Editing a minibinder against a plant annexin

The target is an annexin from a flowering plant (Mesangiospermae), possibly a single domain of the protein. Annexins are known for binding membrane lipids in a calcium-dependent way.

Target sequence: MVAYVVTPRHEGPEVDRMMVETDAEALFKAGEKWLGTDEKTFIRIFSERSKAHLATVKSAYRSLYGKPLAKVVKKKTSGNFKFALLTILRCAVNPGKYFAKALHKAMKGLGTDETTLSRLIVTRAEIDMQDIKAEYFKKYGETLHGAVHSATFGVEGEFLLTLLGPKY

The site is mostly helical. The target's F81, F83, A84, L85, T87, I88 and C91 form a largely nonpolar patch, bordered by its polar S47, K51 and N80.

The starting design is a 68-residue minibinder: DFIRRAIERLRALAEKVPGDPALRRRIENFIKFFRGMPRKRDRLSPAELRLAAIAFEAFLDDFFDDDR

From the binder's second helix, F30 and F33 meet the target's F83. From its third, L51, I54 and A55 gather around the target's I88, while D61 forms a salt bridge with the target's K51. All structures and binding effects described here are computed, and none has been measured. Each round edits the binder and compares the result with the best design so far, called the reference.

Round 1. F33I changes a second-helix phenylalanine that rests against the target's N80 and F83. The edit is predicted to impair binding, and the starting design stays the reference. The variant cannot be placed reliably on the target. Isoleucine is also hydrophobic, but it is shorter and branches next to the backbone, so it may fail to reach the surface that the ring covers.

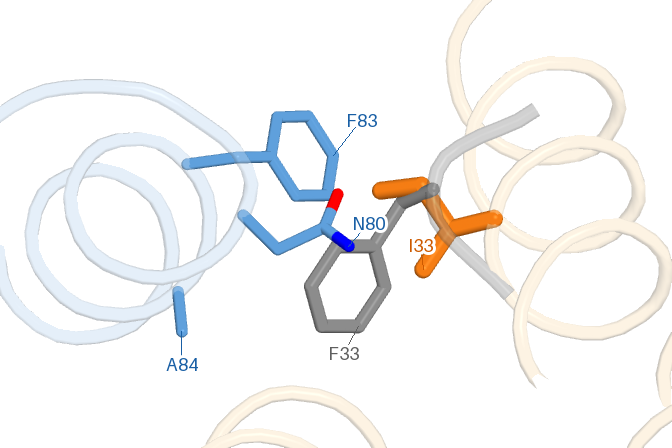
The F33I edit beside target N80, F83 and A84, with the old side chain gray, the new one orange and target residues blue. Dashes in these pictures mark polar contacts in a single prediction; the text follows the consensus of the predictions, so the two can differ.

Round 2. F59L+D67T alters a third-helix residue that grazes the target's T87 and C91, and a tail residue that grazes its K139. The variant is expected to be a weaker binder and is set aside. Its position on the target is uncertain. Such faint contacts explain little, though F59 could help support the binder's own fold.

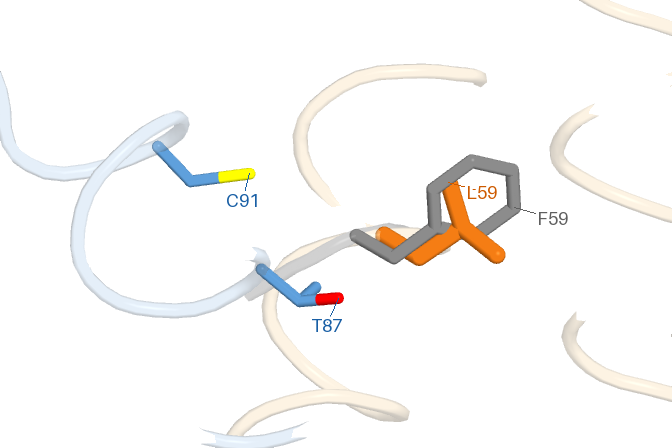
F59L near target T87 and C91, with the variant laid onto the earlier design's pose.

Round 3. L51G+D62L edits both ends of the third helix. L51 nestles among the target's F81, A84, L85 and I88, and D62 lies against its C91. Together the edits are predicted to diminish binding, so neither is kept. No dependable arrangement of the complex emerges. Glycine removes a well-surrounded hydrophobic side chain and tends to loosen helices, making it the likelier cause, although the pair is not separated.

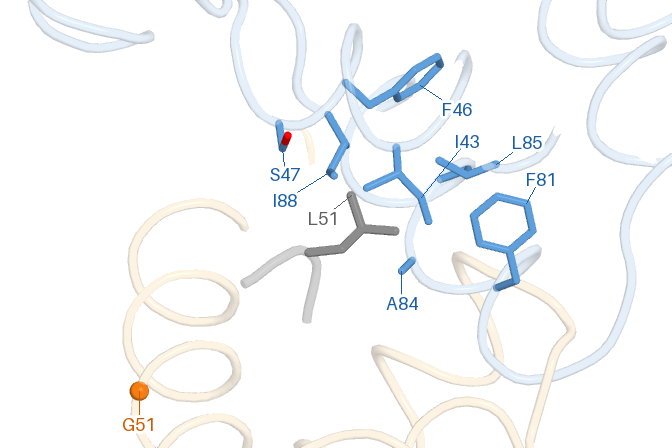
L51G among target I43, F46, S47, F81, A84, L85 and I88, with the variant laid onto the earlier pose.

Round 4. F33M+A58W replaces the ring that meets the target's N80 and F83, along with a third-helix alanine that touches only its C91. This pair is predicted to boost binding and becomes the reference. M33 keeps the old partners, while W58 spreads across the target's S50, K51, L54, I88 and C91. The binder's N29 also reaches the target's F83, and its E48 comes near the like-charged target E39. Tryptophan plausibly fills space that alanine leaves empty, but either edit could contribute.

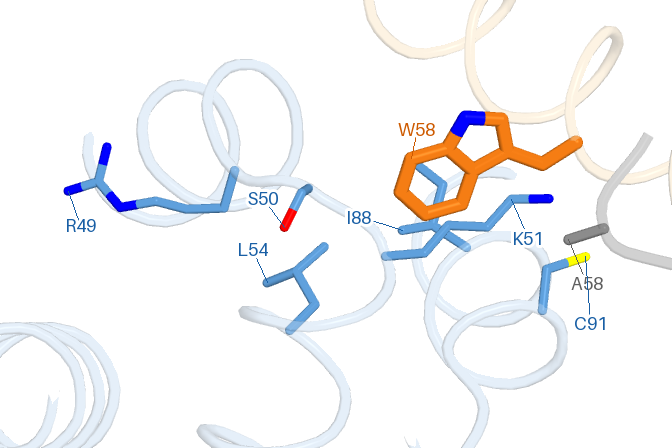
A58W with target R49, S50, K51, L54, I88 and C91.

Round 5. A52L enlarges a third-helix alanine that just brushes the target's A84. Binding is predicted to be impaired, and the edit is dropped. Leucine does lean on the target's A84, but the binder's N29 loses target F83 and its M33 loses target N80. In these surroundings, the extra bulk may nudge the second helix away.

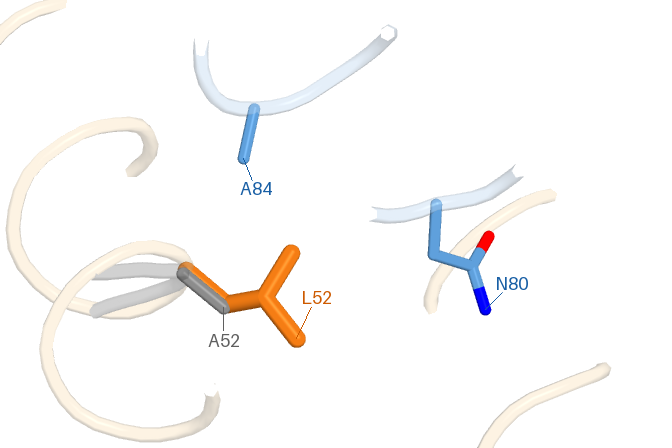
A52L beside target N80 and A84.

Round 6. F30L+F59V shrinks two phenylalanines: F30 sits against the target's F83 and T87, and F59 skims its T87 and C91. A much weaker binder is expected, so both rings stay. The modelled complex is too uncertain to yield new contacts. Removing both rings may hollow out the packing where the binder's helices meet each other and the target.

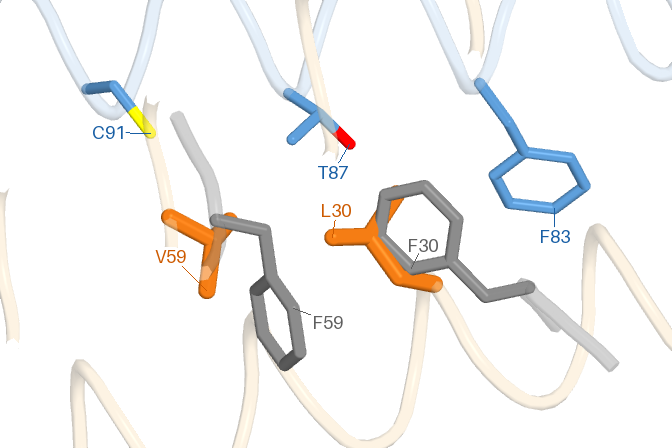
F30L and F59V near target F83, T87 and C91.

Round 7. I54V trims a methyl group from a third-helix residue touching the target's S47 and I88. Predicted binding is essentially unchanged, and the reference stands. Valine keeps the target's I88 and lets go of its S47, suggesting that the extra reach matters little.

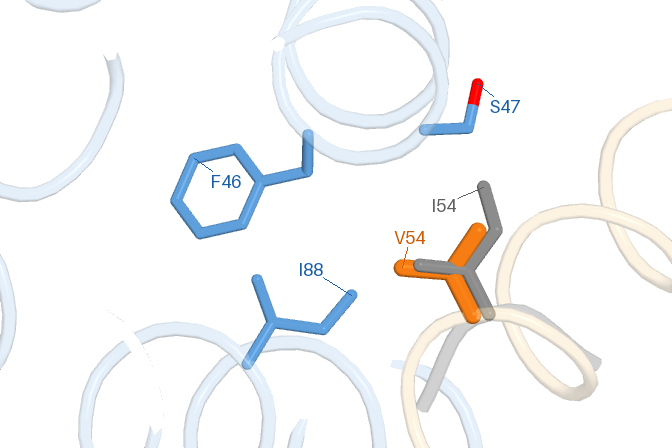
I54V with target F46, S47 and I88.

Round 8. D65S removes a charge from the binder's tail, where the aspartate has only a glancing contact with the target's K101. The variant is expected to bind about as well as the reference and is not adopted. Serine finds no lasting partner on the target. Exposed, mobile charges often add little, which would fit here.

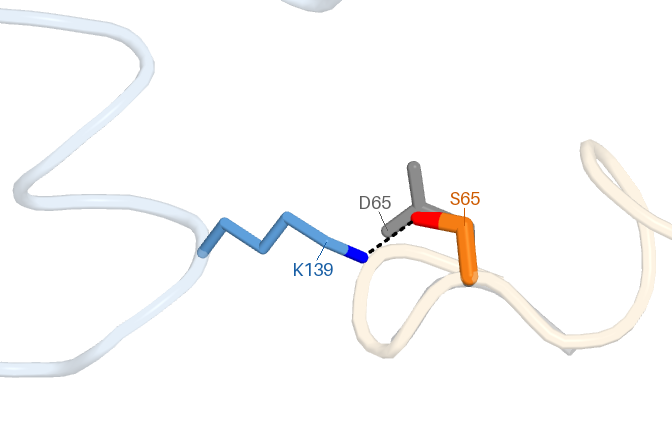
D65S near target K139, with the old binder laid onto the new pose.

Round 9. P38L replaces a second-helix proline that has no stable contact with the target. The edit is predicted to improve binding and joins the reference. Leucine makes no stable target contact either. Elsewhere, the binder's E48 is no longer close to target E39, and its L51 loses target S47. Replacing proline may let the helix settle differently and ease that repulsion, but the contacts give no firm explanation.

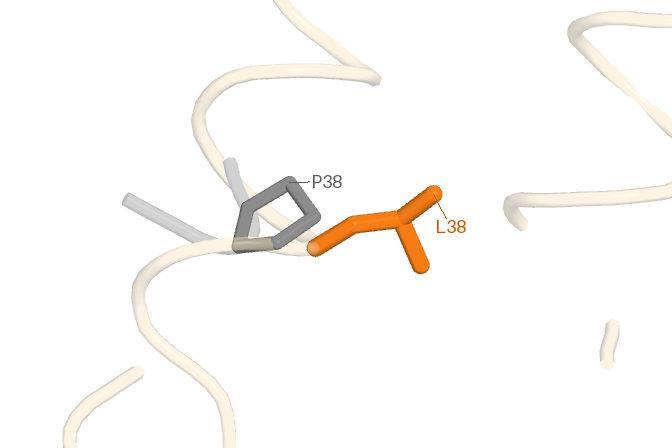
P38L, with no target residue close enough to be drawn.

Round 10. F30W+R50E+D62E enlarges the ring against the target's F83 and T87, reverses the charge of a third-helix arginine beside its S47, and lengthens the aspartate at its C91. The combination is predicted to diminish binding sharply and is discarded. W30 retains its partners, but E50 and E62 hardly reach theirs, and the binder's L51 loses the target's A84 and I88. The third helix may be lifting from the patch, perhaps wedged by tryptophan or because E50 is repelled by the target's nearby E48.

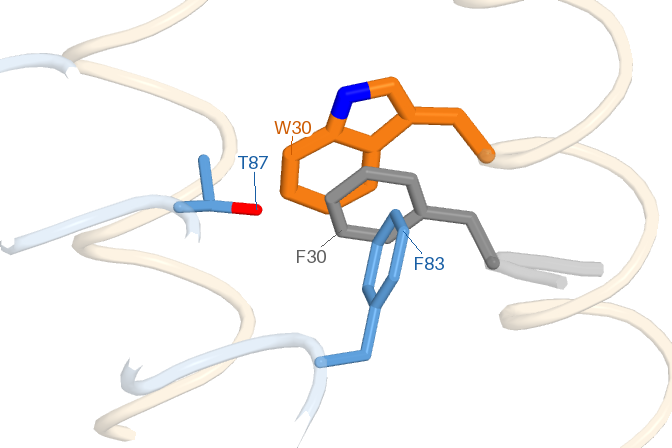
F30W against target F83 and T87.

Round 11. M33Y+I54V changes the methionine lying on the target's N80 and F83 and the isoleucine lying on its S47 and I88. The result is expected to be a weaker binder, leaving the reference as it is. Y33 keeps methionine's partners and adds the target's A84, while V54 keeps isoleucine's. These contacts do not account for the decline.

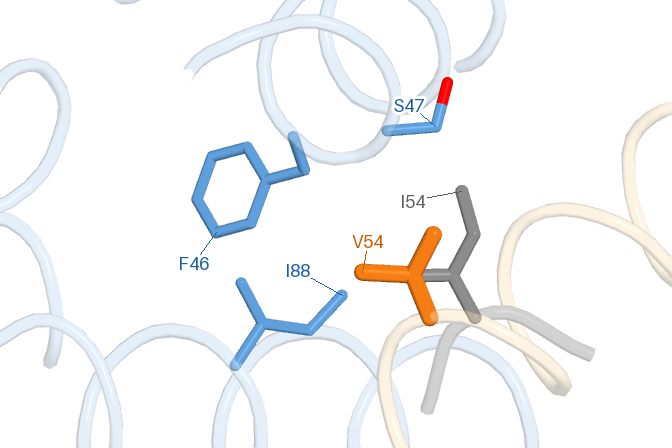
I54V beside target F46, S47 and I88.

Round 12. A52L is now made on the reference carrying L38, where A52 has no persistent target contact. It is predicted to impair binding and is not retained. L52 reaches the target's A84, and the binder's M37 gains target N80, but N29 loses target F83 and L51 loses target A84. As in round 5, the leucine seems to gain its contact at its neighbors' expense.

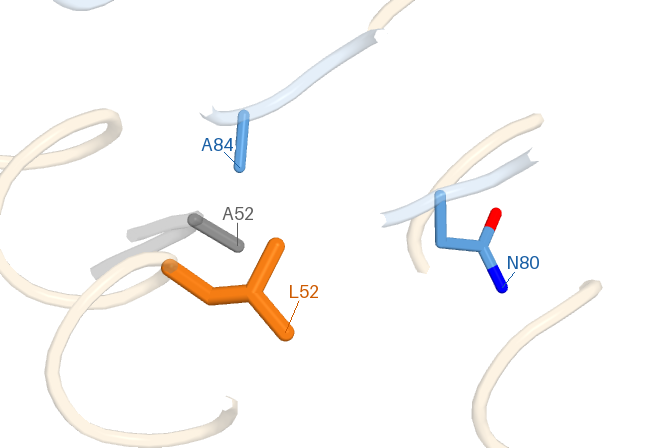
A52L near target N80 and A84, with the old binder laid onto the new pose.

Round 13. F59P puts proline in the third helix, replacing the ring that lightly touches the target's T87 and C91. Predicted binding is greatly diminished, and the edit is rejected. The variant has no trustworthy placement. Proline lacks the backbone hydrogen that a helix needs, so it probably distorts the segment carrying the binder's A55, W58 and D62.

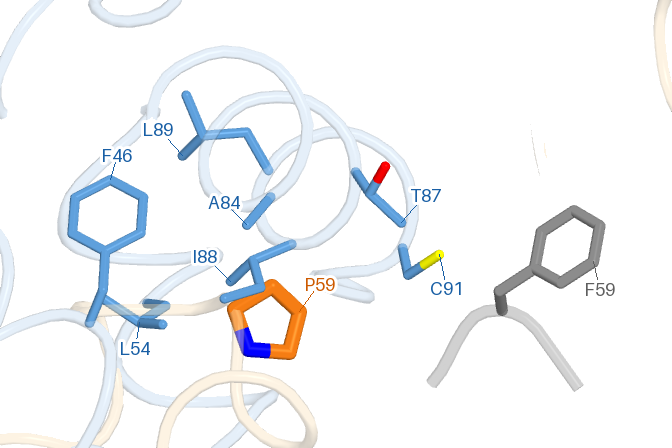
F59P with target F46, L54, A84, T87, I88, L89 and C91, the variant laid onto the earlier pose.

Round 14. A55E+D62S changes a third-helix alanine tucked against the target's A84, T87 and I88, plus the aspartate beside its C91. The pair is predicted to impair binding severely and is not carried forward. No reliable complex is obtained. Glutamate would force a larger, charged group into a snug, mostly nonpolar spot, a likely cause, though D62S may share responsibility.

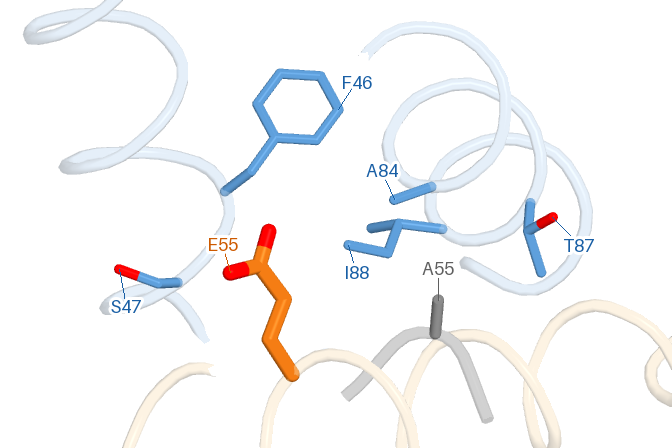
A55E with target F46, S47, A84, T87 and I88, the variant laid onto the earlier pose.

Round 15. A52L+I54V+F63V makes three edits in the third helix. Of the old residues, only I54 steadily touches the target, at S47 and I88. This variant is expected to be a stronger binder and becomes the reference. L52 now meets the target's F81 rather than its A84, V54 holds its I88, and V63 stays clear of the target. The binder's M33 trades target N80 for A84, and its M37 gains target N80 and F81. Since A52L alone is unfavorable and I54V alone was neutral earlier, the gain may come from F63V or from the three repacking together.

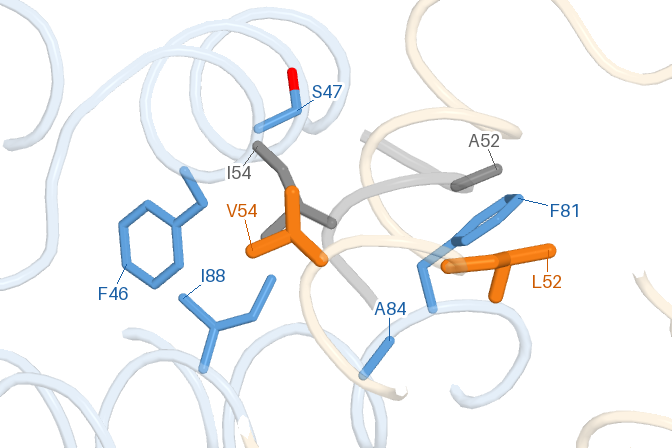
I54V and A52L with target F46, S47, F81, A84 and I88.

Round 16. M33Y replaces a methionine that now lies against the target's F83 and A84. The edit is predicted to boost binding and enters the reference. Tyrosine keeps both contacts and hydrogen-bonds to the backbone of the target's N80. The binder's L44 gains target F81 as M37 and L52 release it, and F30 loses target T87. That hydrogen bond is not seen in round 11, so the addition of L52 and V63 may have positioned the tyrosine to make it.

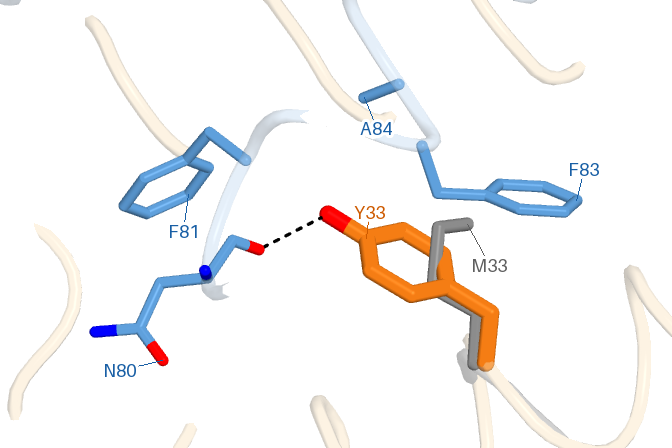
M33Y with target N80, F81, F83 and A84, the old binder laid onto the new pose.

Round 17. R68Q neutralizes the side chain at the binder's C-terminus, which has no regular contact with the target. No appreciable change in binding is predicted, and the reference keeps R68. Glutamine also stays free of the target, so this position probably lies outside the interface.

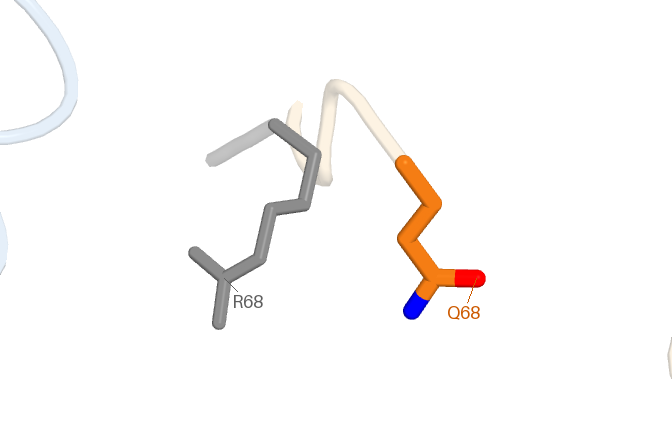
R68Q, with the old binder laid onto the new pose and no target residue close enough to be drawn.

Round 18. R50Y+W58R replaces an arginine that touches the target's S47 and forms a salt bridge with its E48, and a tryptophan that covers its S50, K51, L54, I88, C91 and A92. The variant is expected to be a far weaker binder and is set aside. Y50 keeps the target's S47 but cannot form the salt bridge. R58 pairs with the target's E11, hydrogen-bonds to its R49 backbone and touches its K51, but also approaches its like-charged R9. The binder shifts on the target, rearranging contacts around target N80 and F81. The new polar interactions apparently cannot replace the lost hydrophobic cover and original salt bridge.

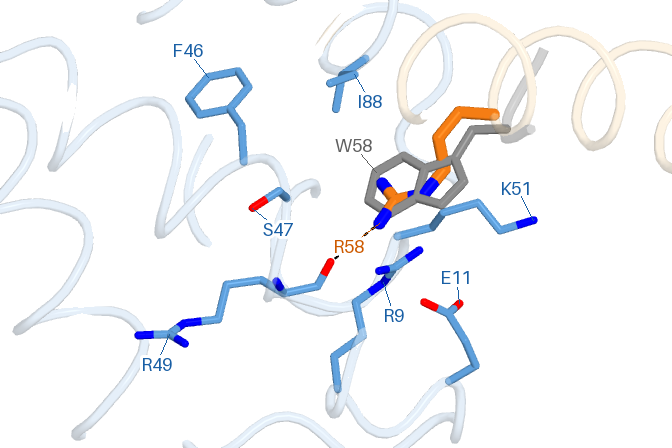
W58R with target R9, E11, F46, S47, R49, K51 and I88.

The best design overall is the reference from round 16, which differs from the start by F33Y+P38L+A52L+I54V+A58W+F63V. It is expected to be a much stronger binder than the starting design, and its interface is modelled with confidence.

Final sequence: DFIRRAIERLRALAEKVPGDPALRRRIENFIKYFRGMLRKRDRLSPAELRLLAVAFEWFLDDVFDDDR

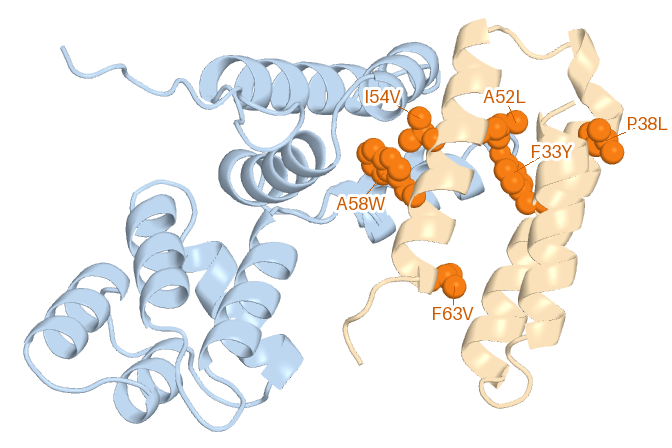
The whole final complex, with the target pale blue, the binder pale orange and side chains that differ from the start as orange spheres.

The predictions favor a binder whose third helix covers the nonpolar patch around the target's I88 with side chains of well-matched size. On the binder, that means leucine at 51 to reach the target's I43, F46, F81 and L85, valine or isoleucine at 54, a small alanine at 55, and a broad tryptophan at 58 extending toward the target's L54 and C91. On the second helix, they favor F30 against the target's F83 and a long or aromatic residue at 33, with tyrosine preferred when it can hydrogen-bond to the target's N80 backbone.

Around the rim, the favored model pairs binder R50 with target E48, binder D61 with target K51 and binder K40 with target N80, and rests binder D62 on target C91, though none of these is tested alone. Away from direct contact, leucine is favored over proline at binder position 38, while the tail edits at 65 and 68 make little predicted difference.

The predictions argue against isoleucine at binder position 33, proline at 59, and leucine at 52 without the accompanying V54 and V63. Less directly, since these edits come in combinations, they discourage glycine at 51, charge at 55 or 58, and replacing F30, R50 or F59. Added contacts alone are a poor guide on this target, and the same side chain can help or hurt predicted binding depending on its neighbors.